# Supplementary Note: Residue Replacements in a Nanobody Directed at a CSD Domain-Containing Protein

The target was a CSD domain-containing protein, and the binder was a nanobody. Both are numbered sequentially along the chains shown.

Target sequence: MPTGTVKWFNTTKGYGFIAPEGGGSDVFVHISAVERSGLTGLADDQKVSFELAEGRDGRQMASDLKLL

Starting nanobody, the first template: QVQLQESGGGLVQAGGSLRLSCATSTHLFNILSIAWFRQAPGKEREFVAVLEVYLDTTDYANSVKNRFTISRDNAKNTVYLQMNSLKPEDTAVYYCAAELKPGDTRLPEDYVNWGQGTQVTVSS

A model of the two together, with the target as the first chain:
């Protein structure tokens, strides 16, 4: 189960990024995925678990978020 | 360090068209937004257009809406500004800028990565 720390999330912009535990590229998260997970937003430095999903152009993005 | 290089400026008659290019030194998905600003002599740098890379959305200054179109080619790491129906008041140096951290996409102060600019001159 991938985990990471919210780098930033901006509800006005409608997206943010998660820094994955163990390193690697930041993971994009759209506000729609946050809302589908039962959340209204993500706070900076919040630890989360998530799944990787494929986006429109084949890029991976976070889904199924849970606060840790 | 992201480097930006504008090209495609020049002299054009009113009513004409130009396409500006903004080549970036990195893959576009390393950038949050690419914006075009312009500056006429004696004026402050003003917002023209922005592409939000991850959202794939665009926004425009009212003065250029329906005349200018921002687009991209991810394979070439390049963003374009198609300028149609040009007017003498569009005469300016056009700059592209990259947003690497979240900020106000319309404010030049929120951009730290800028190109050198390309001159666009529209004669009447």
């Amino acid at each position: 189960m991938p985990t990471g720390t919210v780098k930033w999330f901006n509800t006005t912009k409608g997206y943010g990024f998660i820094a994955p535990e163990g390193g690697g590229s930041d993971v994009f998260v759209h506000i729609s995925a946050v809302e589908r997970s039962g959340l209204t937003g993500l706070a900076d430095d919040q630890k989360v678990s998530f799944e990787l999903a494929e986006g429109r152009d084949g890029r991976q993005m976070a889904s199924d978020l849970k606060l840790l | 360090q992201v480097q930006l290089q504008e090209s495609g400026g020049g002299l054009v008659q009113a009513g004409g068209s130009l396409r500006l290019s903004c080549a970036t030194s990195t893959h576009l998905f390393n950038i949050l937004s690419i914006a075009w600003f312009r500056q006429a002599p004696g004026k402050e740098r003003e917002f023209v257009a922005v592409l939000e890379v991850y959202l794939d959305t665009t926004d425009y200054a009212n003065s250029v809406k329906n005349r200018f179109t921002i687009s991209r080619d991810n394979a070439k790491n390049t963003v374009y500004l198609q300028m149609n129906s040009l007017k003498p008041e569009d005469t300016a140096v056009y700059y592209c800028a990259a947003e690497l951290k979240p900020g106000d996409t319309r404010l030049p102060e929120d951009y730290v990565n800028w190109g050198q600019g390309t001159q666009v001159t529209v004669s009447s």

None of the nanobodies described here was made or tested; the structures and the effects on binding are all computed predictions.

## CDR loops facing Lys13, Tyr15 and the aromatic strands

The first mutant combined two replacements, Leu55 to Asn in CDR2 and Gly103 to Asn in CDR3. In the template, Leu55 packed against target Tyr15, while the backbone of Gly103 hydrogen-bonded to target Lys13. Set against the template, the double mutant was predicted to underperform it by a wide margin, and the starting nanobody remained the template. The model gave no reliable placement for either asparagine, so new contacts could not be read. Asn55 probably suited Tyr15 poorly, being polar where leucine had offered a greasy surface, but the two replacements were not separated.

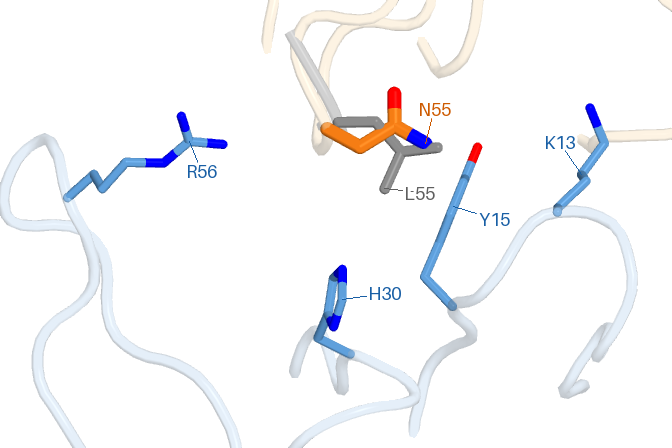
Close-up of Leu55 to Asn, laid onto the earlier design's pose, with the old side chain in gray, the new one in orange and target residues including Lys13, Tyr15, His30 and Arg56 in blue. In every panel, a dashed line is a polar contact in that particular model; only those that persist from model to model count as bonds in the text.

The second mutant carried Leu32 to Asn in CDR1, Leu55 to Asn in CDR2 and Pro102 to Ile in CDR3. Leu32 had rested on target Trp8 and Phe17, Leu55 on Tyr15, and Pro102 on Trp8 and Lys13. In the modelled complex, this triple mutant was predicted to bind far less favorably than the template, which was kept. None of the three new side chains was placed with confidence. A likely contributor was the exchange of two hydrophobic leucines for polar asparagines beside aromatic target residues; the share due to Ile102 is unknown.

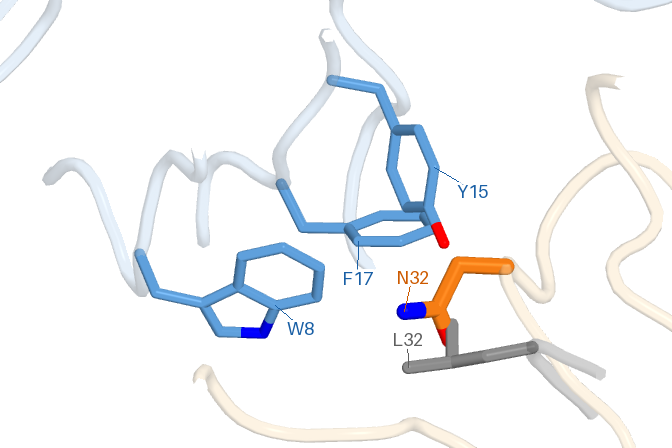
Close-up of Leu32 to Asn, with target residues Trp8, Tyr15 and Phe17.

The third mutant paired Phe29 to Trp in CDR1 with Tyr54 to Leu in CDR2. Phe29 had packed against target Arg59, and Tyr54 against target Phe17 and Phe28. The predicted effect on binding was strongly unfavorable, and the template again stood. Neither new residue had a dependable position in the model. Leucine lacks the aromatic ring that tyrosine had presented to the two phenylalanines, which may have hurt, although Trp29 could equally have contributed.

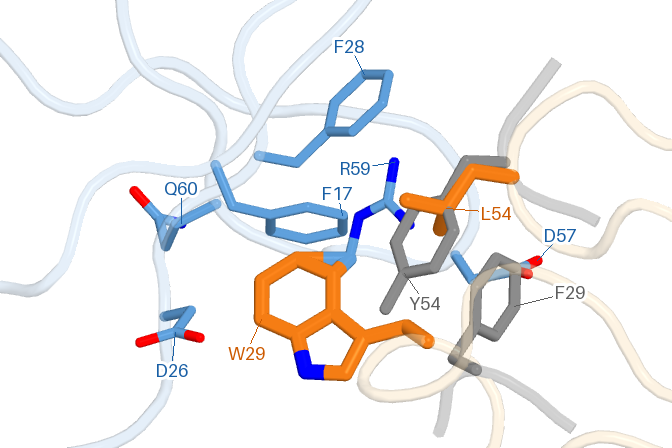
Close-up of Tyr54 to Leu and Phe29 to Trp, with target residues including Phe17, Phe28, Asp57 and Arg59.

## CDR2 over Phe17, Phe28 and Arg59

The next mutant had a single replacement, Tyr54 to Trp, at the CDR2 position that lay on target Phe17 and Phe28. The replacement was predicted to enhance affinity for the target, and this mutant became the new template. Trp54 kept both phenylalanine contacts and also packed on Arg59. The larger aromatic surface of tryptophan plausibly accounts for the gain, since it could cover the phenylalanines and the arginine together.

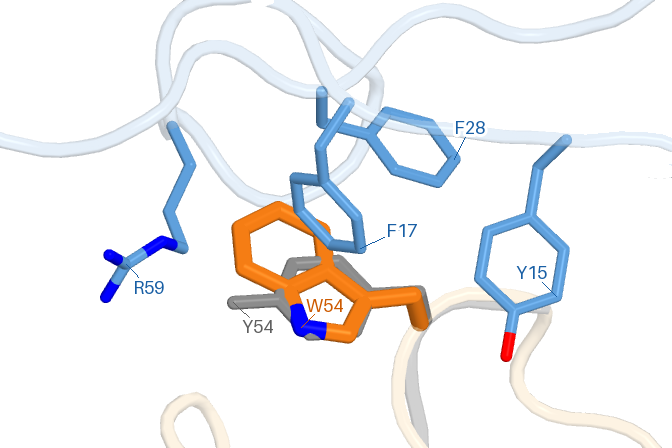
Close-up of Tyr54 to Trp, with target residues Tyr15, Phe17, Phe28 and Arg59.

Leu55 to Ile was then tried alone. Leu55, next to Trp54 in CDR2, packed on target Tyr15. The replacement yielded a binder predicted to grip the target about as firmly as the template, which was left unchanged. Ile55 still packed on Tyr15, and Trp54 now touched that tyrosine as well. Leucine and isoleucine are similar in size and greasiness, which probably explains why so little changed.

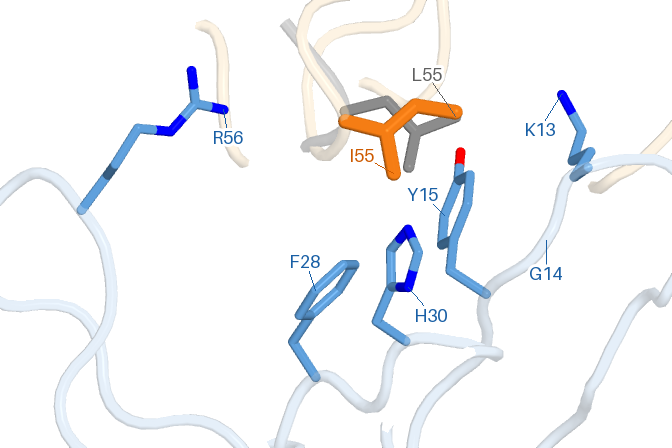
Close-up of Leu55 to Ile, with target residues including Lys13, Tyr15, Phe28 and Arg56.

A triple mutant followed: Glu52 to Ser and Trp54 to Tyr in CDR2, with Pro102 to Arg in CDR3. Glu52 had formed a salt bridge with target Lys13, Trp54 had covered Phe17, Phe28 and Arg59, and Pro102 had packed on Trp8 and Lys13. Carrying these replacements, the binder was expected to bind much worse than the template, which was retained. The new side chains could not be located reliably. Serine cannot replace the negative charge of Glu52, and Arg102 would bring a positive charge toward Lys13; both may have weakened the interface, along with the smaller ring at position 54.

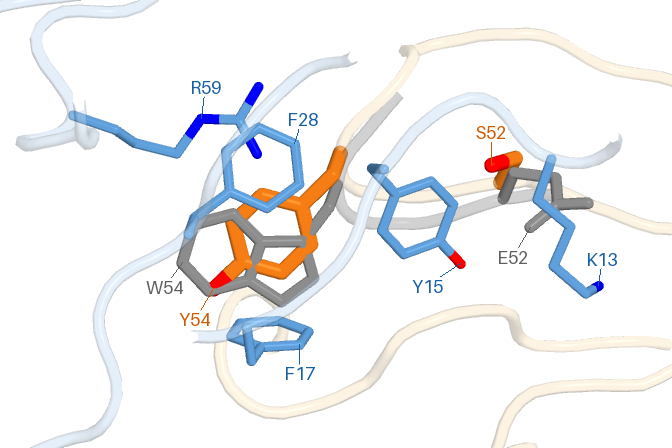
Close-up of Trp54 to Tyr and Glu52 to Ser, with target residues Lys13, Tyr15, Phe17, Phe28 and Arg59.

## CDR1 and the CDR3 residue Gly103

The following mutant contained Phe29 to His and Leu32 to Ala in CDR1, together with Gly103 to Ala in CDR3. Phe29 packed on target Arg59, Leu32 on Trp8, Tyr15 and Phe17, and Gly103 made only slight contact with Lys13. Against the template, the triple mutant was predicted to underperform it heavily, so the template did not change. No firm position emerged for any of the three. Alanine is much smaller than leucine and would probably have left the aromatic target residues less well covered, but the loss cannot be assigned to one replacement.

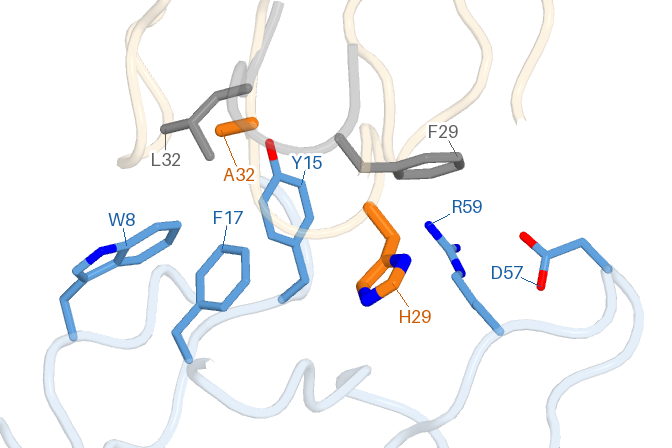
Close-up of Leu32 to Ala and Phe29 to His, with target residues Trp8, Tyr15, Phe17, Asp57 and Arg59.

Gly103 to Asp was next tested by itself, at the CDR3 position that only grazed target Lys13. In the modelled complex, the mutant was predicted to bind less favorably than the template, which was kept. The backbone of Asp103 did gain a hydrogen bond to Lys13, but no salt bridge from the new acidic side chain appeared. The contacts therefore do not explain the loss.

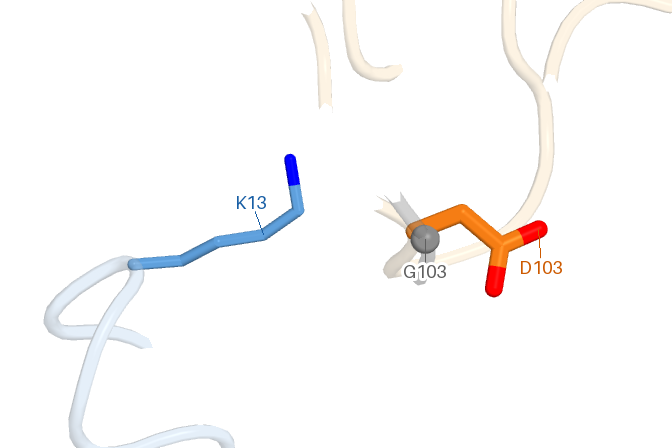
Close-up of Gly103 to Asp, with target residue Lys13.

Another double mutant joined Leu32 to His in CDR1 with Leu55 to Phe in CDR2. Leu32 had packed on target Trp8, Tyr15 and Phe17, and Leu55 on Tyr15. The predicted effect on binding was severely unfavorable, and the template stayed in place. Neither side chain was modelled with confidence. Histidine is more polar than leucine and phenylalanine is bulkier, so either could have disturbed the packing; the pair does not show which mattered.

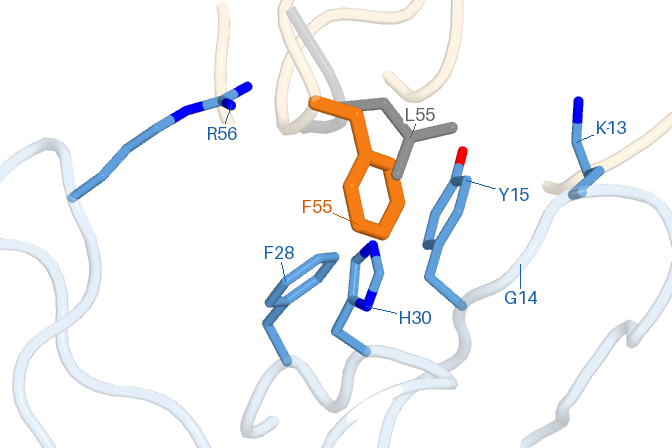
Close-up of Leu55 to Phe, laid onto the earlier design's pose, with target residues including Lys13, Tyr15, Phe28 and Arg56.

## CDR2 beside Arg56 and Asp57

Three replacements were then combined: Asp56 to Tyr in CDR2, with Thr105 to Asp and Val112 to Asp in CDR3. Asp56 had been only marginally in contact with target Arg56, Thr105 had skirted Lys13, and Val112 had no steady contact with the target. Together, the replacements were predicted to enhance affinity for the target, and the triple mutant became the new template. Tyr56 packed on Arg56 and hydrogen-bonded to Asp57. Asp105 and Asp112 made no lasting target contact, and Pro102 no longer packed on Lys13. The new tyrosine contacts are a plausible source of the gain, though the three replacements were never separated.

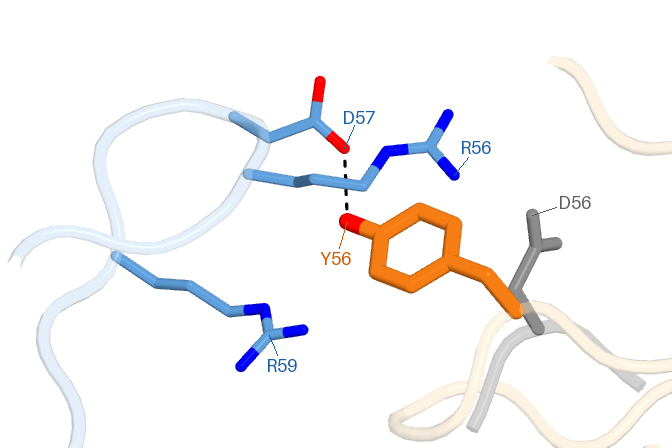
Close-up of Asp56 to Tyr, with target residues Arg56, Asp57 and Arg59.

Two CDR2 replacements were made on this template, Trp54 to Tyr and Tyr56 to Asp. Trp54 now packed on target Tyr15, Phe17, Phe28 and Arg59, while Tyr56 held Arg56 and Asp57. The mutant was predicted to grip the target far less firmly than the template, which was carried forward unchanged. Tyr54 touched the same four residues as the tryptophan, but Asp56 had no steady contact. Loss of the Tyr56 contacts probably contributed, as may the smaller aromatic surface at position 54.

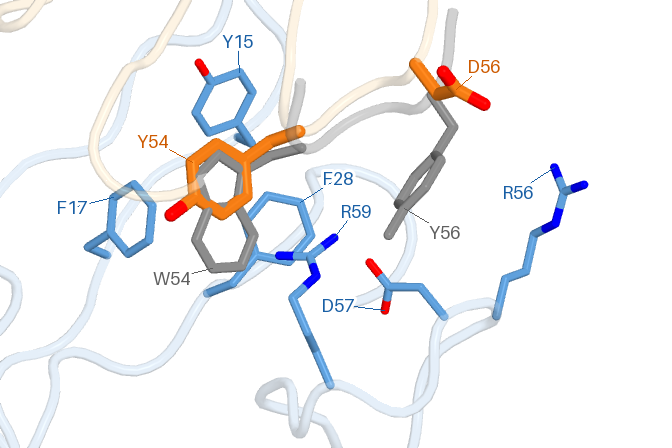
Close-up of Trp54 to Tyr and Tyr56 to Asp, with target residues including Tyr15, Phe17, Phe28, Arg56 and Asp57.

The same positions were changed again, this time as Trp54 to Asp and Tyr56 to Phe. The template contacts were those just described: position 54 on the aromatic residues and Arg59, and position 56 on Arg56 and Asp57. Carrying both replacements, the binder was predicted to bind much worse than the template, which remained in use. Neither new side chain was placed reliably. A small, charged aspartate was probably a poor substitute for tryptophan over Phe17 and Phe28, while phenylalanine lacks the hydroxyl group of Tyr56; the two effects were not isolated.

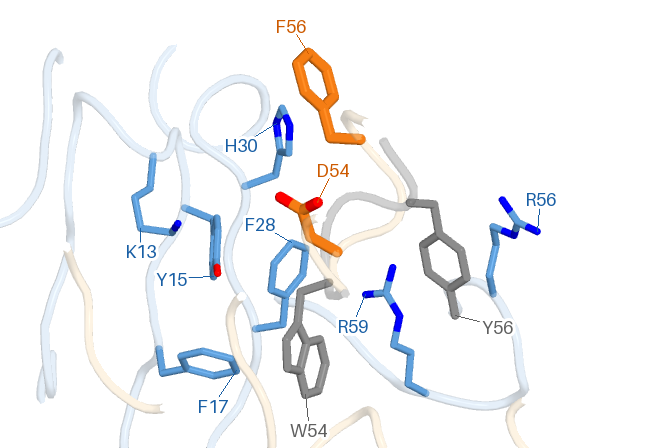
Close-up of Trp54 to Asp and Tyr56 to Phe, laid onto the earlier design's pose, with target residues including Phe17, Phe28, Arg56 and Arg59.

## Acidic residues around Lys13, and CDR3

The next mutant combined Leu32 to Tyr in CDR1 with Glu52 to Leu in CDR2. Leu32 packed on target Trp8 and Tyr15, and Glu52 formed a salt bridge with Lys13. Measured against the template, the double mutant was predicted to fall far short, and the template was retained. Tyr32 hydrogen-bonded to Trp8 and packed on Trp8 and Phe17, whereas Leu52 had no steady contact. Around Lys13, Asp105 gained a salt bridge and Gly103 a backbone hydrogen bond, but Glu99 lost its salt bridge. Replacing the acidic Glu52 with an uncharged residue likely cost more than these new contacts returned, though Tyr32 may also have played a part.

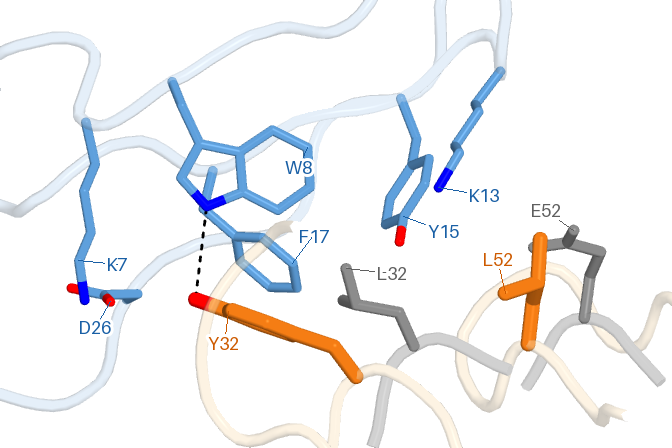
Close-up of Leu32 to Tyr and Glu52 to Leu, with target residues including Trp8, Lys13, Tyr15 and Phe17.

Ser33 to Ala in CDR1 and Leu107 to Ala in CDR3 were introduced together. Neither original residue had steady contact with the target. In the modelled complex, the double mutant was predicted to bind more favorably than the template, and it became the new template. The two alanines made no steady contact either, but other residues did: Glu52 packed on Tyr15, Pro102 on Lys13, and Asp105 formed a salt bridge with Lys13. These contacts fit the improvement, but they do not reveal how the alanines brought it about, or which one mattered.

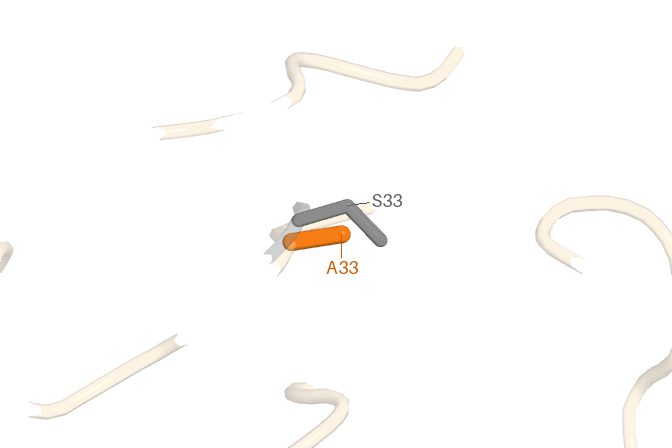
Close-up of Ser33 to Ala, with no target residue near enough to be drawn.

Gly103 to Glu was then tested alone, at the CDR3 position in slight contact with Lys13. Its predicted effect on binding was unfavorable, and the template was left as it was. The backbone of Glu103 hydrogen-bonded to Lys13, yet its acidic side chain formed no salt bridge there. As with Asp103, the contacts leave the loss unexplained.

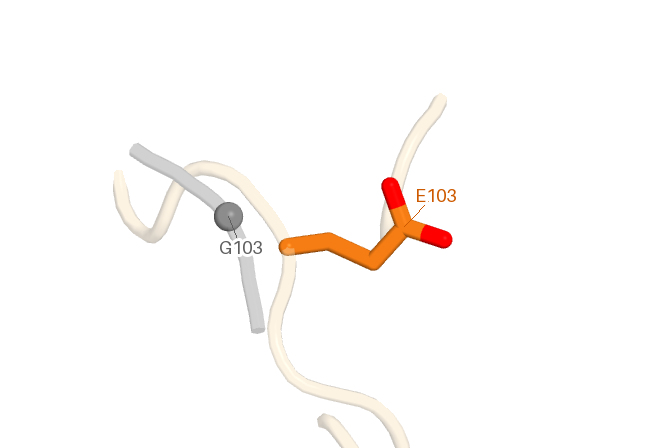
Close-up of Gly103 to Glu, with no target residue near enough to be drawn.

A further double mutant paired Trp54 to Phe in CDR2 with Pro102 to Tyr in CDR3. Trp54 packed on target Phe17, Phe28 and Arg59, and Pro102 on Trp8, Asn10 and Lys13. The replacements were predicted to reduce affinity for the target sharply, and the template was kept. Phe54 held the two phenylalanines but lost Arg59; Tyr102 held Trp8 and Lys13 but lost Asn10; and Glu52 no longer packed on Tyr15. The smaller ring of Phe54 probably accounts for the missing Arg59 contact, but the overall loss belongs to the pair.

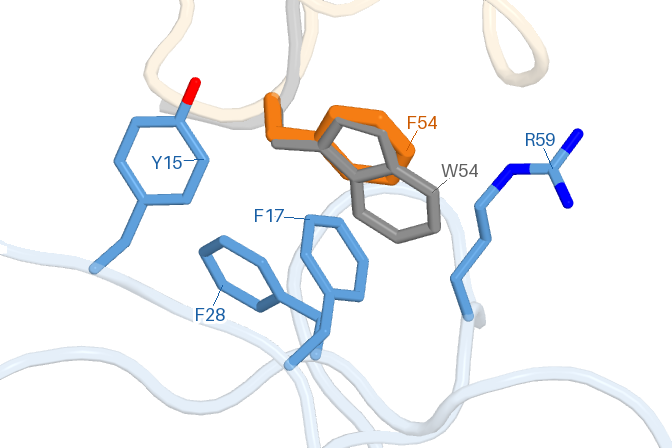
Close-up of Trp54 to Phe, with target residues Tyr15, Phe17, Phe28 and Arg59.

Three CDR3 replacements were also combined: Glu99 to Thr, Pro102 to Val and Asp105 to Asn. Glu99 and Asp105 each formed a salt bridge with target Lys13, and Pro102 packed on Trp8, Asn10 and Lys13. The resulting binder was predicted to grip the target less firmly than the template, which was not replaced. Val102 preserved all of the proline's contacts, but Thr99 had no steady contact and Asn105 only brushed Lys13. Glu52 also lost its hydrogen bond to Tyr15 and its packing there. The removal of two negative charges near Lys13 is the likeliest reason.

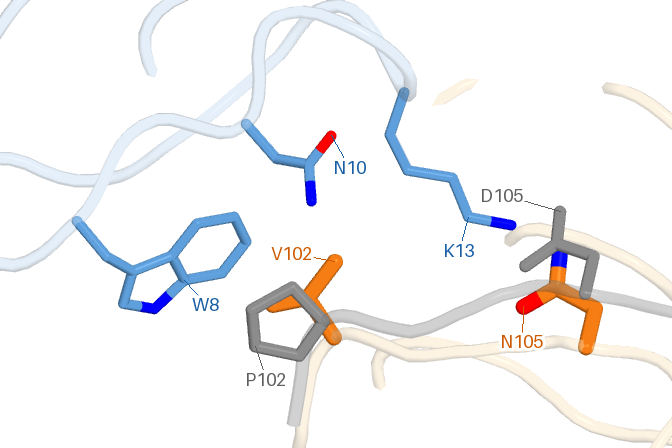
Close-up of Pro102 to Val and Asp105 to Asn, with target residues Trp8, Asn10 and Lys13.

## The final complex

The best design overall was the mutant that introduced Ala33 and Ala107, which also carried Trp54, Tyr56, Asp105 and Asp112. It was predicted to bind far better than the starting nanobody.

Final nanobody: QVQLQESGGGLVQAGGSLRLSCATSTHLFNILAIAWFRQAPGKEREFVAVLEVWLYTTDYANSVKNRFTISRDNAKNTVYLQMNSLKPEDTAVYYCAAELKPGDDRAPEDYDNWGQGTQVTVSS

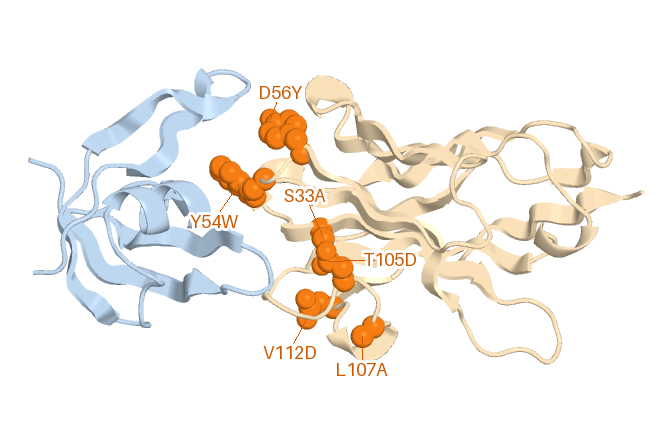
The whole final complex, with the target in pale blue, the binder in pale orange and the side chains that differ from the start shown as orange spheres.

## What this target wants from a binder

The predictions favored a broad aromatic side chain at binder position 54, over target Phe17, Phe28 and Arg59. Tryptophan surpassed tyrosine when tested alone, and every mutant that later lost this tryptophan fared much worse, though always with other changes present. At position 55, leucine and isoleucine served about equally well against Tyr15; asparagine and phenylalanine appeared only in losing combinations. Tyrosine at position 56 suited Arg56 and Asp57, with the same reservation about combined changes.

Lys13 called for negative charge, supplied in the final model by Glu52, Glu99 and Asp105. Mutants that neutralized these positions lost ground, but none was tested singly. An acidic residue was not welcome everywhere nearby: at position 103, aspartate and glutamate each weakened predicted binding on their own, so glycine is the safer choice.

In CDR1, the predictions supported keeping Leu32 against Trp8 and Tyr15, and Phe29 against Arg59. All alternatives lost, but always in company. Pro102 is also best kept, although valine reproduced its contacts. Finally, residues away from the target deserve attention: alanines at positions 33 and 107 together improved the prediction without touching it.